The starting design was a 93-residue minibinder that laid its beta strands against helices and loops of its target, a universal stress protein A-like protein from Hexacorallia. All structures and outcomes described here were computed, and none was measured.

Target sequence: MASSEARVVCIAVDGSEHSERAFDWYRDQIYRDGDRLVVVHSHELHPPALPHAIATEEWKKEVQKHEQYIKDLEEKFKTKCEKMKVSAKIIIKSGHAGDHVCKTAQKEGAAFLVVGSRGMGTIRRTILGSVSDYIIHHAHAPVILVPKVKN

Starting binder sequence: NDDENLERLRIRVIIPRDEPVSTFRVRTPDDPYIFNFVWRNPSELRAFAFVGSRSDIATVPIPDPDAKSVTIDAEVTLDLDDPNDVELTLTPV

Folding the sequences together gives this model.
């Protein structure tokens, strides 16, 4: 009972404005002192189909580009968390992003997940990225979907 | 209980500091294991591992930023019952 005072909040992020908006919405509207934040990104990097290509300078440059992307993303959200003075960890996974986010949230004991959306479609349908759509359908904890537009 | 459905591969490799990326391929009868090590900074090494469509990323701190190379034990564990699951573990020697 008292041991659950520190709630764990999982936020799925990438380099998009939608994930940054979702983080900022949580910060401004839901955050409370004592939260423990788990910021999760699952990155996909695929080796070339031709096996000999993994020894090429082009592949090595591609690996470096992906590392730089992850590094920039980590720094962005680390800075955001430090400004909030929230206890946070940033977890980087690889592969099927939705699955890894759901599994990580469950493993970390998240009380809920926060994910972004692209906005409202013309038939009253939220436009989701494939990762957010997967998370909504497979998470074992409540999911807060943060919309693009407030009007 | 679930250990019987796991496959593991372990390698020990030397990663030079003067190469931004080091790549290793371990051939198997099935999909090869592909490891890519990249220096984030003098104190941290990141690896990307692939086995078929499965992949993982791990980062390990390197205590001696002045060493010319580092020896890393890298282990990949596959959960044969989960096509999305693979775990990469890095241990500096």
């Amino acid at each position: 009972m008292a041991s659950s005072e520190a709630r764990v909040v999982c936020i799925a992020v990438d380099g998009s404005e939608h994930s940054e908006r979702a983080f900022d919405w949580y910060r401004d509207q839901i955050y409370r002192d004592g939260d423990r934040l788990v910021v999760v990104h699952s990155h996909e990097l695929h080796p070339p189909a031709l096996p000999h290509a993994i020894a090429t300078e082009e592949w090595k440059k591609e690996v470096q580009k992906h590392e730089q992307y992850i590094k920039d993303l980590e720094e962005k959200f680390k800075t955001k968390c430090e400004k909030m003075k929230v206890s946070a960890k940033i977890i980087i996974k690889s592969g099927h992003a939705g699955d890894h986010v759901c599994k990580t949230a469950q493993k970390e004991g998240a009380a809920f997940l926060v994910v972004g959306s692209r906005g409202m479609g013309t038939i009253r349908r939220t436009i989701l990225g494939s990762v957010s759509d997967y998370i909504i359908h497979h998470a074992h904890a409540p999911v807060i979907l943060v919309p693009k537009v407030k009007n | 209980n679930d250990d019987e459905n796991l496959e593991r591969l372990r390698i020990r490799v030397i990663i030079p500091r003067d190469e931004p990326v080091s790549t290793f391929r371990v051939r198997t009868p099935d999909d090869p294991y592909i490891f890519n090590f990249v220096w984030r900074n003098p104190s941290e090494l990141r690896a990307f591992a692939f086995v078929g469509s499965r992949s993982d990323i791990a980062t390990v701190p390197i205590p001696d930023p002045d060493a010319k190379s580092v020896t890393i034990d890298a282990e990949v564990t596959l959960d044969l019952d989960d096509p999305n699951d693979v775990e990469l573990t890095l241990t500096p020697v």

On binder strand 4, Phe48 rested against target Leu45, Val63, Glu67 and Ile70, while Phe50 covered target Leu45 and Pro47. On strand 3, Asn36 hydrogen-bonded to target Trp59. Binder Arg40 and Arg46 formed salt bridges with Glu67 and Glu74 on a target helix. At one side of the sheet, binder Thr23, Arg25 and Ile34 gathered around target Ile54; at the other, binder Ser55 and Ile57 met the target strand carrying Ser94.

Each step mutated the best binder so far, called the reference, and was compared with it.

Step 1, Arg46Ala + Phe50Asn, scored far below the starting design. The variant could not be placed reliably on the target, so any explanation rests on the old contacts. Alanine cannot form arginine's salt bridges to target Glu67 and Glu74, and polar asparagine is a poor cover for target Leu45 and Pro47. Either loss could have been responsible.

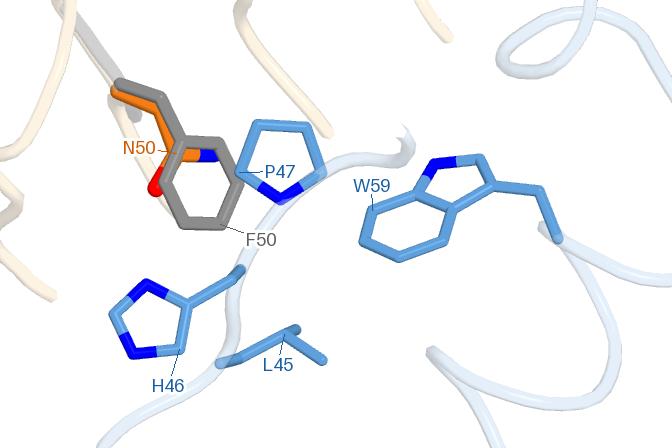
Phe50Asn, overlaid on the earlier pose, with the old side chain in gray, the new in orange, and target Leu45, His46, Pro47 and Trp59 in blue. The close-ups each come from a single predicted structure, whose polar contacts are dashed; the text goes by what most predictions agree on, which may be fewer bonds.

Step 2, Arg46Trp + Phe50Ile, was predicted to destabilize the complex severely. No dependable binding mode emerged. Both new residues are hydrophobic, but tryptophan offers the target's glutamates no positive charge, and branched isoleucine may not replace the flat face of a phenyl ring.

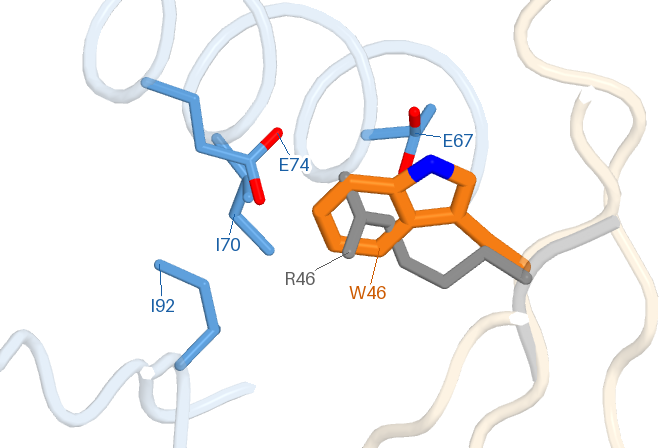
Arg46Trp, overlaid on the earlier pose, beside target Glu67, Ile70, Glu74 and Ile92.

Step 3 introduced Asn36Leu + Asn84Leu, and the variant was expected to be a much weaker binder. Its placement was uncertain. Leucine resembles asparagine in size but cannot keep the hydrogen bond from position 36 to target Trp59. The loop mutation at 84, which had leaned on target His96, may also have mattered.

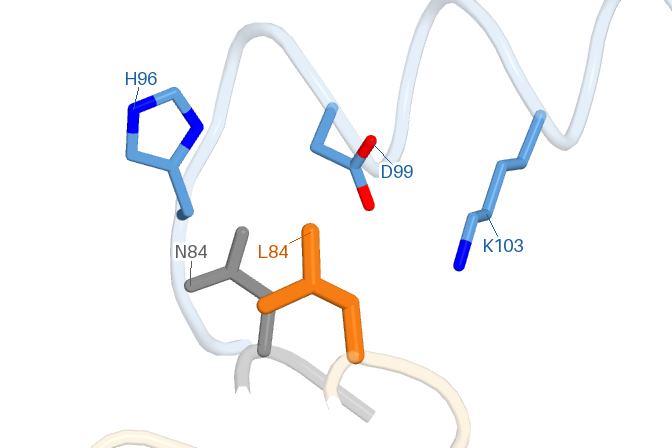
Asn84Leu near target His96, Asp99 and Lys103.

In step 4, Phe50Trp + Ile57Val scored far below the reference. No reliable structure was available to show why. The larger indole may have crowded target Leu45 and Pro47, while valine, a carbon smaller than isoleucine, may have loosened the fit against target Ile92 and Ser94.

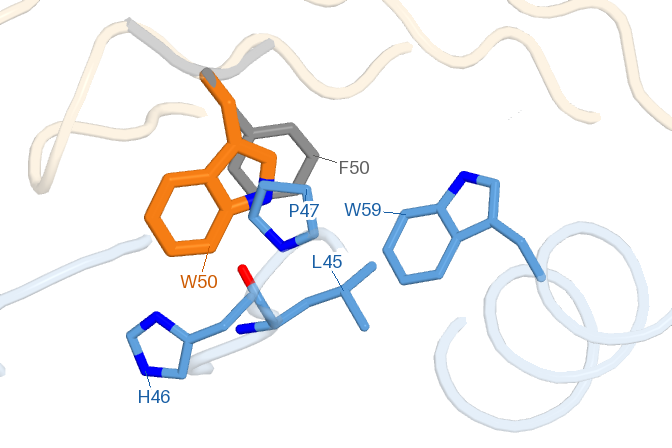
Phe50Trp, superimposed on the earlier pose, with target Leu45, His46, Pro47 and Trp59.

Step 5 combined Val21Ser + Asn36Glu + Arg46His + Phe48Lys and was predicted to destabilize the complex greatly. The binder found no clear position. Its residues 21, 36 and 48 had all touched target Val63, so polar or charged replacements plausibly suited that nonpolar surface poorly. Histidine, short and mostly neutral, would also struggle to maintain arginine's salt bridges.

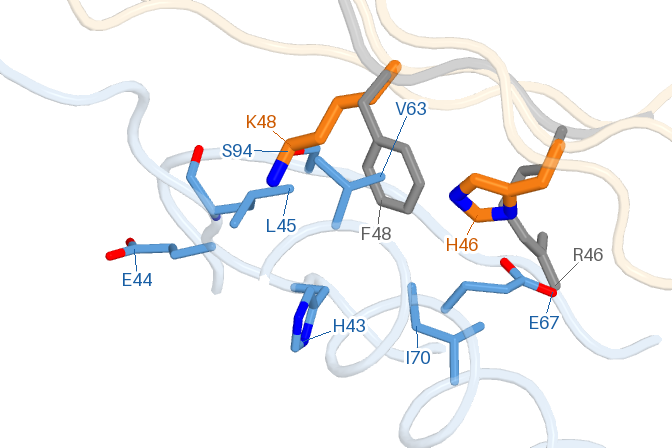
Phe48Lys + Arg46His, overlaid on the earlier pose, with target residues including Leu45, Val63, Glu67 and Ile70.

Step 6, Phe50Tyr + Asn84Thr, was expected to give a far weaker binder. Its contacts could not be established. Tyrosine adds only a hydroxyl, but burying that group near target Leu45 and Pro47 without a partner could be costly. The simultaneous mutation beside target His96 prevents a firm attribution.

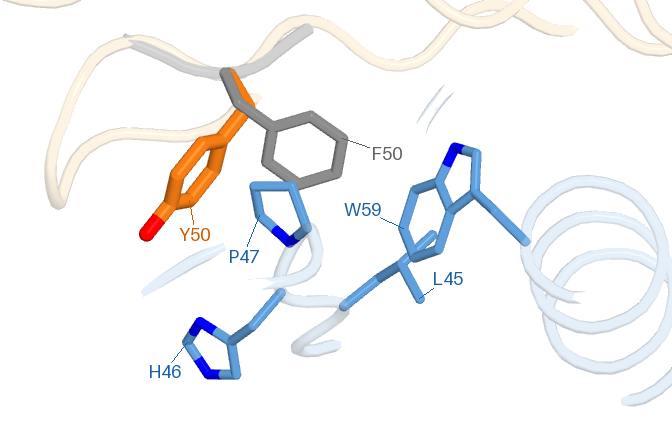
Phe50Tyr, laid over the earlier pose, beside target Leu45, His46, Pro47 and Trp59.

With Thr23Gln + Ser55Leu + Asp56Gln + Asp82Gln, step 7 scored far below the reference. The modelled arrangement was unreliable. Leucine lacks the hydroxyl that binder Ser55 offered target Ser94, and glutamine at 82 cannot form a salt bridge with target Lys103. A longer residue at 23 may also have crowded target Ile54. Binder Asp56 had only grazed the target.

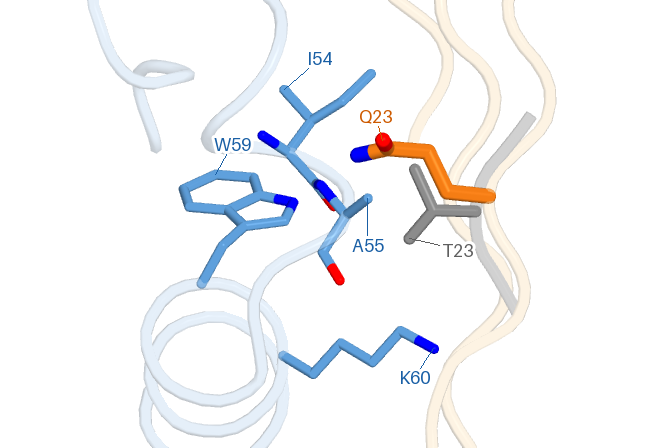
Thr23Gln, overlaid on the earlier pose, near target Ile54, Ala55, Trp59 and Lys60.

Step 8, Arg46Asp + Asp85Glu, was predicted to destabilize the complex sharply. Although no trustworthy structure resulted, charge reversal is the likely cause: aspartate at 46 would face target Glu67 and Glu74, turning attraction into repulsion. Binder Asp85, on strand 7, had made no lasting contact.

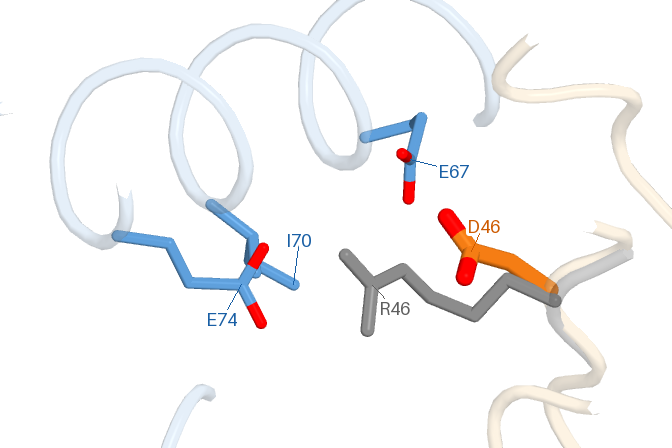
Arg46Asp, superimposed on the earlier pose, with target Glu67, Ile70 and Glu74.

The step 9 variant, Arg46Gln + Phe48Val, was expected to be a much weaker binder. It had no well-defined placement. Glutamine retains polarity without charge, and valine probably cannot span target Leu45, Val63 and Ile70 as the aromatic ring did, so strand 4 may have lost both salt bridges and packing.

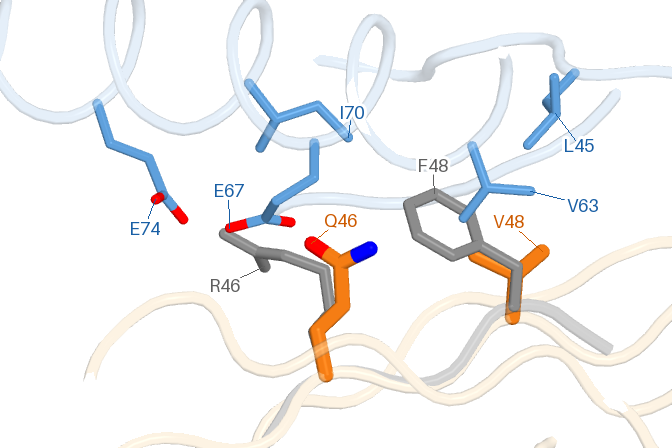
Phe48Val + Arg46Gln, overlaid on the earlier pose, with target Leu45, Val63, Glu67, Ile70 and Glu74.

Step 10, Val21Trp + Ile34Met, scored far below the reference. The new geometry was uncertain. Binder Val21 had fitted against target Lys60, Val63 and Gln64, where tryptophan may be too bulky. Flexible methionine may also have held target Pro47 and Ile54 less snugly than isoleucine.

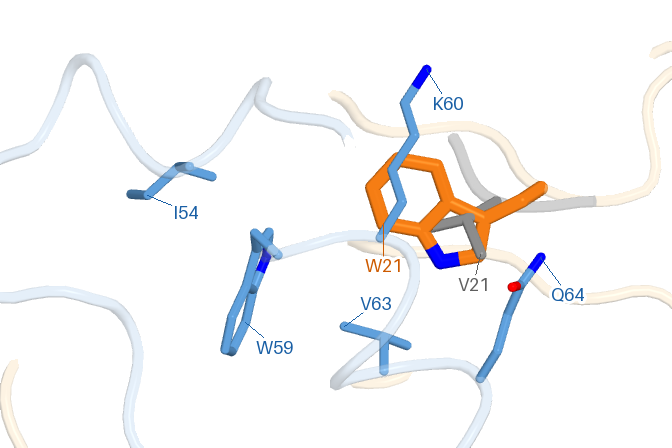
Val21Trp beside target Ile54, Trp59, Lys60, Val63 and Gln64.

In step 11, Val21Gln + Asn36Val was predicted to destabilize the complex greatly. No convincing fit was found. The pair put an amide where compact valine had met the target helix and a hydrocarbon where asparagine had hydrogen-bonded to target Trp59, a plausible mismatch at either site.

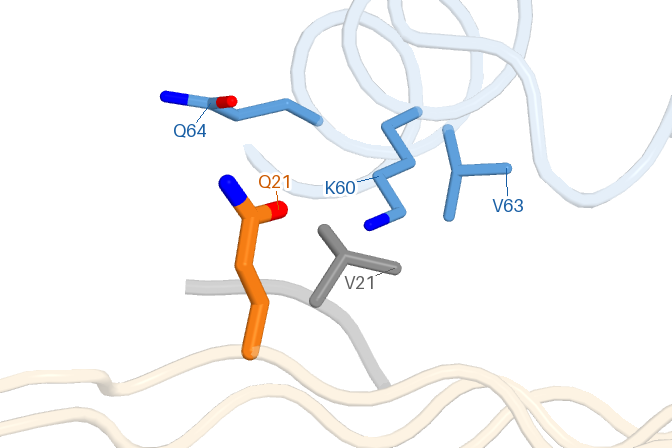
Val21Gln near target Lys60, Val63 and Gln64.

Step 12 introduced Arg25Leu + Ser55Met, and the variant was expected to be a much stronger binder. On strand 2, Leu25 settled against target Pro51, whereas arginine had touched target Ile54. On strand 5, Met55 reached target Leu45 and had a backbone hydrogen bond with target Ser94.

Neighbouring binder residues adjusted too. Thr23 gained a hydrogen bond to the backbone of target Ile54 and contact with target Lys60, Phe50 reached target His46, and Ile34 left target Pro47. Better nonpolar coverage probably helped, though this step could not separate the two mutations. The variant became the reference.

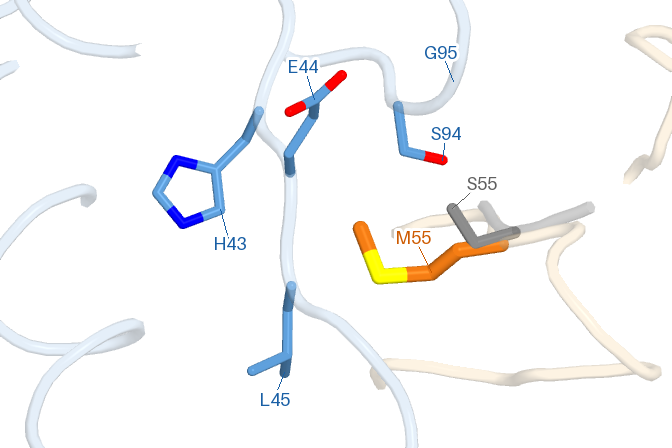
Ser55Met with target His43, Glu44, Leu45, Ser94 and Gly95.

Step 13, Val38Thr + Arg40Tyr + Phe50Ala + Asp56Asn, scored far below this new reference. It could not be positioned with confidence. Alanine removed the ring lying against target Leu45, His46, Pro47 and Trp59. Binder positions 40 and 56 lost charges that had paired with target Glu74 and Lys93, respectively, and position 38 became more polar beside target Glu67. Several losses may have added up.

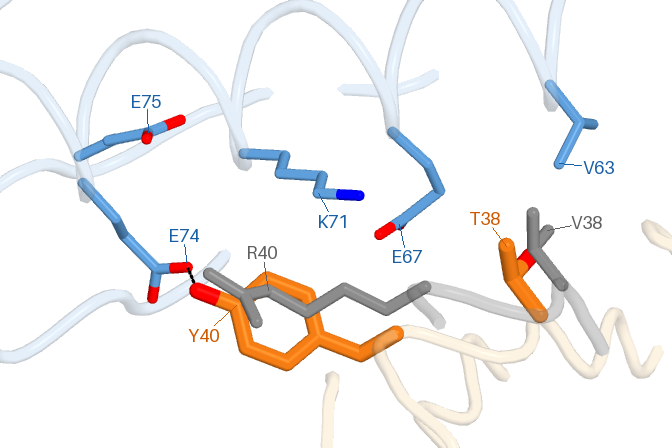
Arg40Tyr + Val38Thr beside target Val63, Glu67, Lys71, Glu74 and Glu75.

Step 14 combined Phe24Val + Phe50Leu + Asp82Glu + Asn84Tyr and was predicted to destabilize the complex severely. Its binding mode remained unresolved. Binder residues 24 and 84 had only brushed the target, so likelier causes were the missing ring at 50 or a disturbed salt bridge from 82 to target Lys103. An effect on the binder's own fold was also possible.

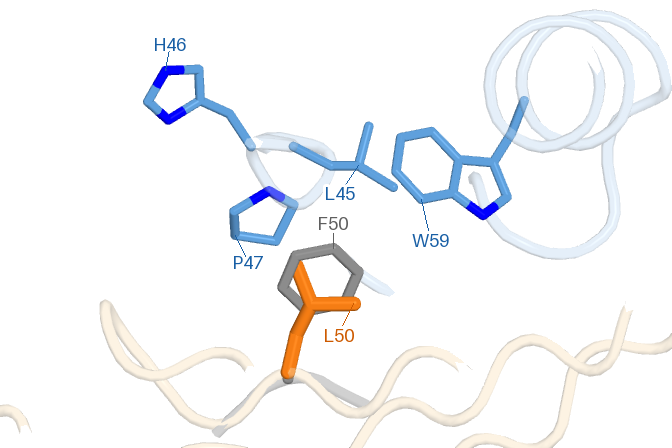
Phe50Leu, overlaid on the earlier pose, with target Leu45, His46, Pro47 and Trp59.

Step 15, Asp18Lys + Asn36Phe + Met55Ser + Thr89Glu, was expected to give a far weaker binder. The binder sat differently: Phe36 made no persistent contact, and Ser55 lay away from target Ser94, just skimming target Lys60. Binder positions 18 and 89 had no stable contacts before or after. A bulky ring unable to hydrogen-bond to target Trp59 may have disfavored the earlier arrangement.

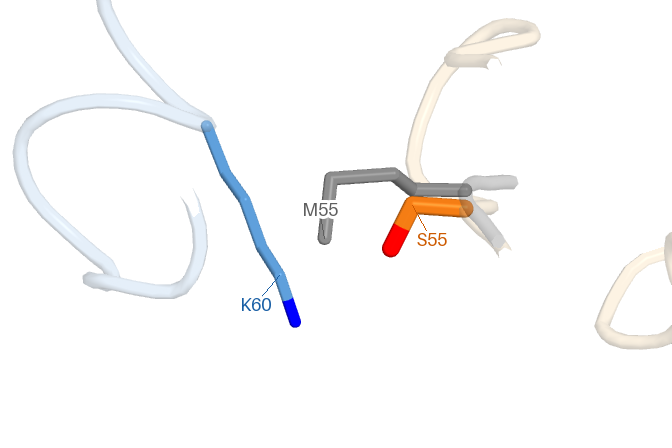
Met55Ser near target Lys60, with the old binder laid over the new pose.

In step 16, Thr23Ser + Asn36Ser + Ser43Gly + Met55Ser scored above the reference. Binder Ser36 preserved the hydrogen bond to target Trp59 and contact with target Val63, suggesting that a smaller polar residue can serve there. Binder Ser23 still touched target Ile54 but lost the bond to its backbone. Binder Ser55 hydrogen-bonded to target Ser94 without reaching Leu45, and loop position 43 remained off the interface.

Binder Phe48 and Ile57 also lost contact with target Glu67 and His43, respectively, so the contacts do not explain the gain. All four mutations were carried into the new reference.

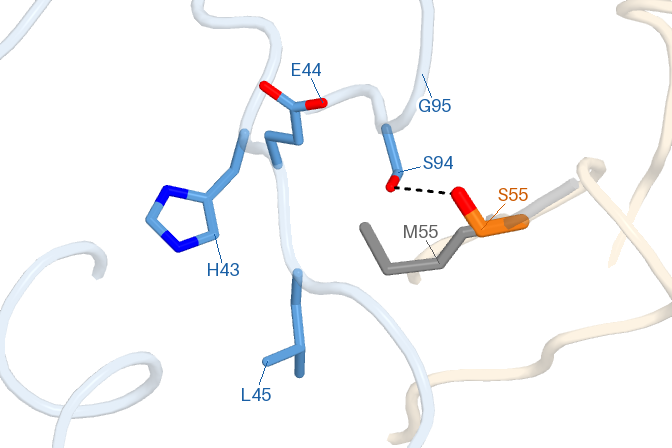
Met55Ser with target His43, Glu44, Leu45, Ser94 and Gly95.

Step 17, Ser23Thr + Arg40Val, was predicted to destabilize the complex greatly. Binder Val40 kept a backbone hydrogen bond with target Lys71 but lost the salt bridge to target Glu74 and the packing along Glu67 and Lys71. Binder Thr23 touched target Trp59 as well as Ile54, and packing shifted at binder positions 25, 34 and 57. Since earlier references had accommodated threonine at 23, losing the arginine was the likelier cause. Neither mutation was kept.

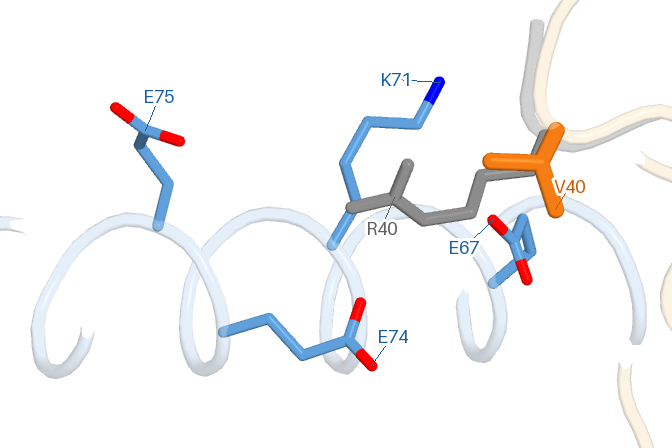
Arg40Val beside target Glu67, Lys71, Glu74 and Glu75.

The best design overall came from step 16 and was expected to be a much stronger binder than the start. It carried Thr23Ser + Arg25Leu + Asn36Ser + Ser43Gly, position 55 having returned to serine.

Final binder sequence: NDDENLERLRIRVIIPRDEPVSSFLVRTPDDPYIFSFVWRNPGELRAFAFVGSRSDIATVPIPDPDAKSVTIDAEVTLDLDDPNDVELTLTPV

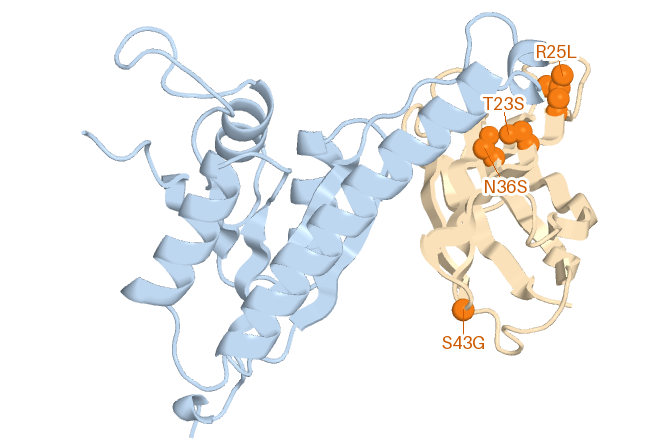
The final complex, with the target in pale blue, the binder in pale orange and side chains that differ from the start as orange spheres.

Because mutations always came in groups, the preferences at individual positions remain inferences. The predictions favor a binder with phenylalanines at 48 and 50 covering the nonpolar surface around target Leu45, flanked by arginines at 40 and 46 reaching the target's acidic patch of Glu67 and Glu74. They also favor a small hydrogen-bonding residue at 36 for target Trp59, compact valine at 21 against the helix, and leucine at 25 on target Pro51. At the margins, the favored design kept Ile57 against target Ile92 and Asp82 paired with target Lys103, while both serine and methionine at 55 were compatible with bonding to target Ser94. The predictions argue against removing or reversing the charges at 40 and 46, replacing either phenylalanine even with a similar residue, enlarging position 21, or making position 36 hydrophobic.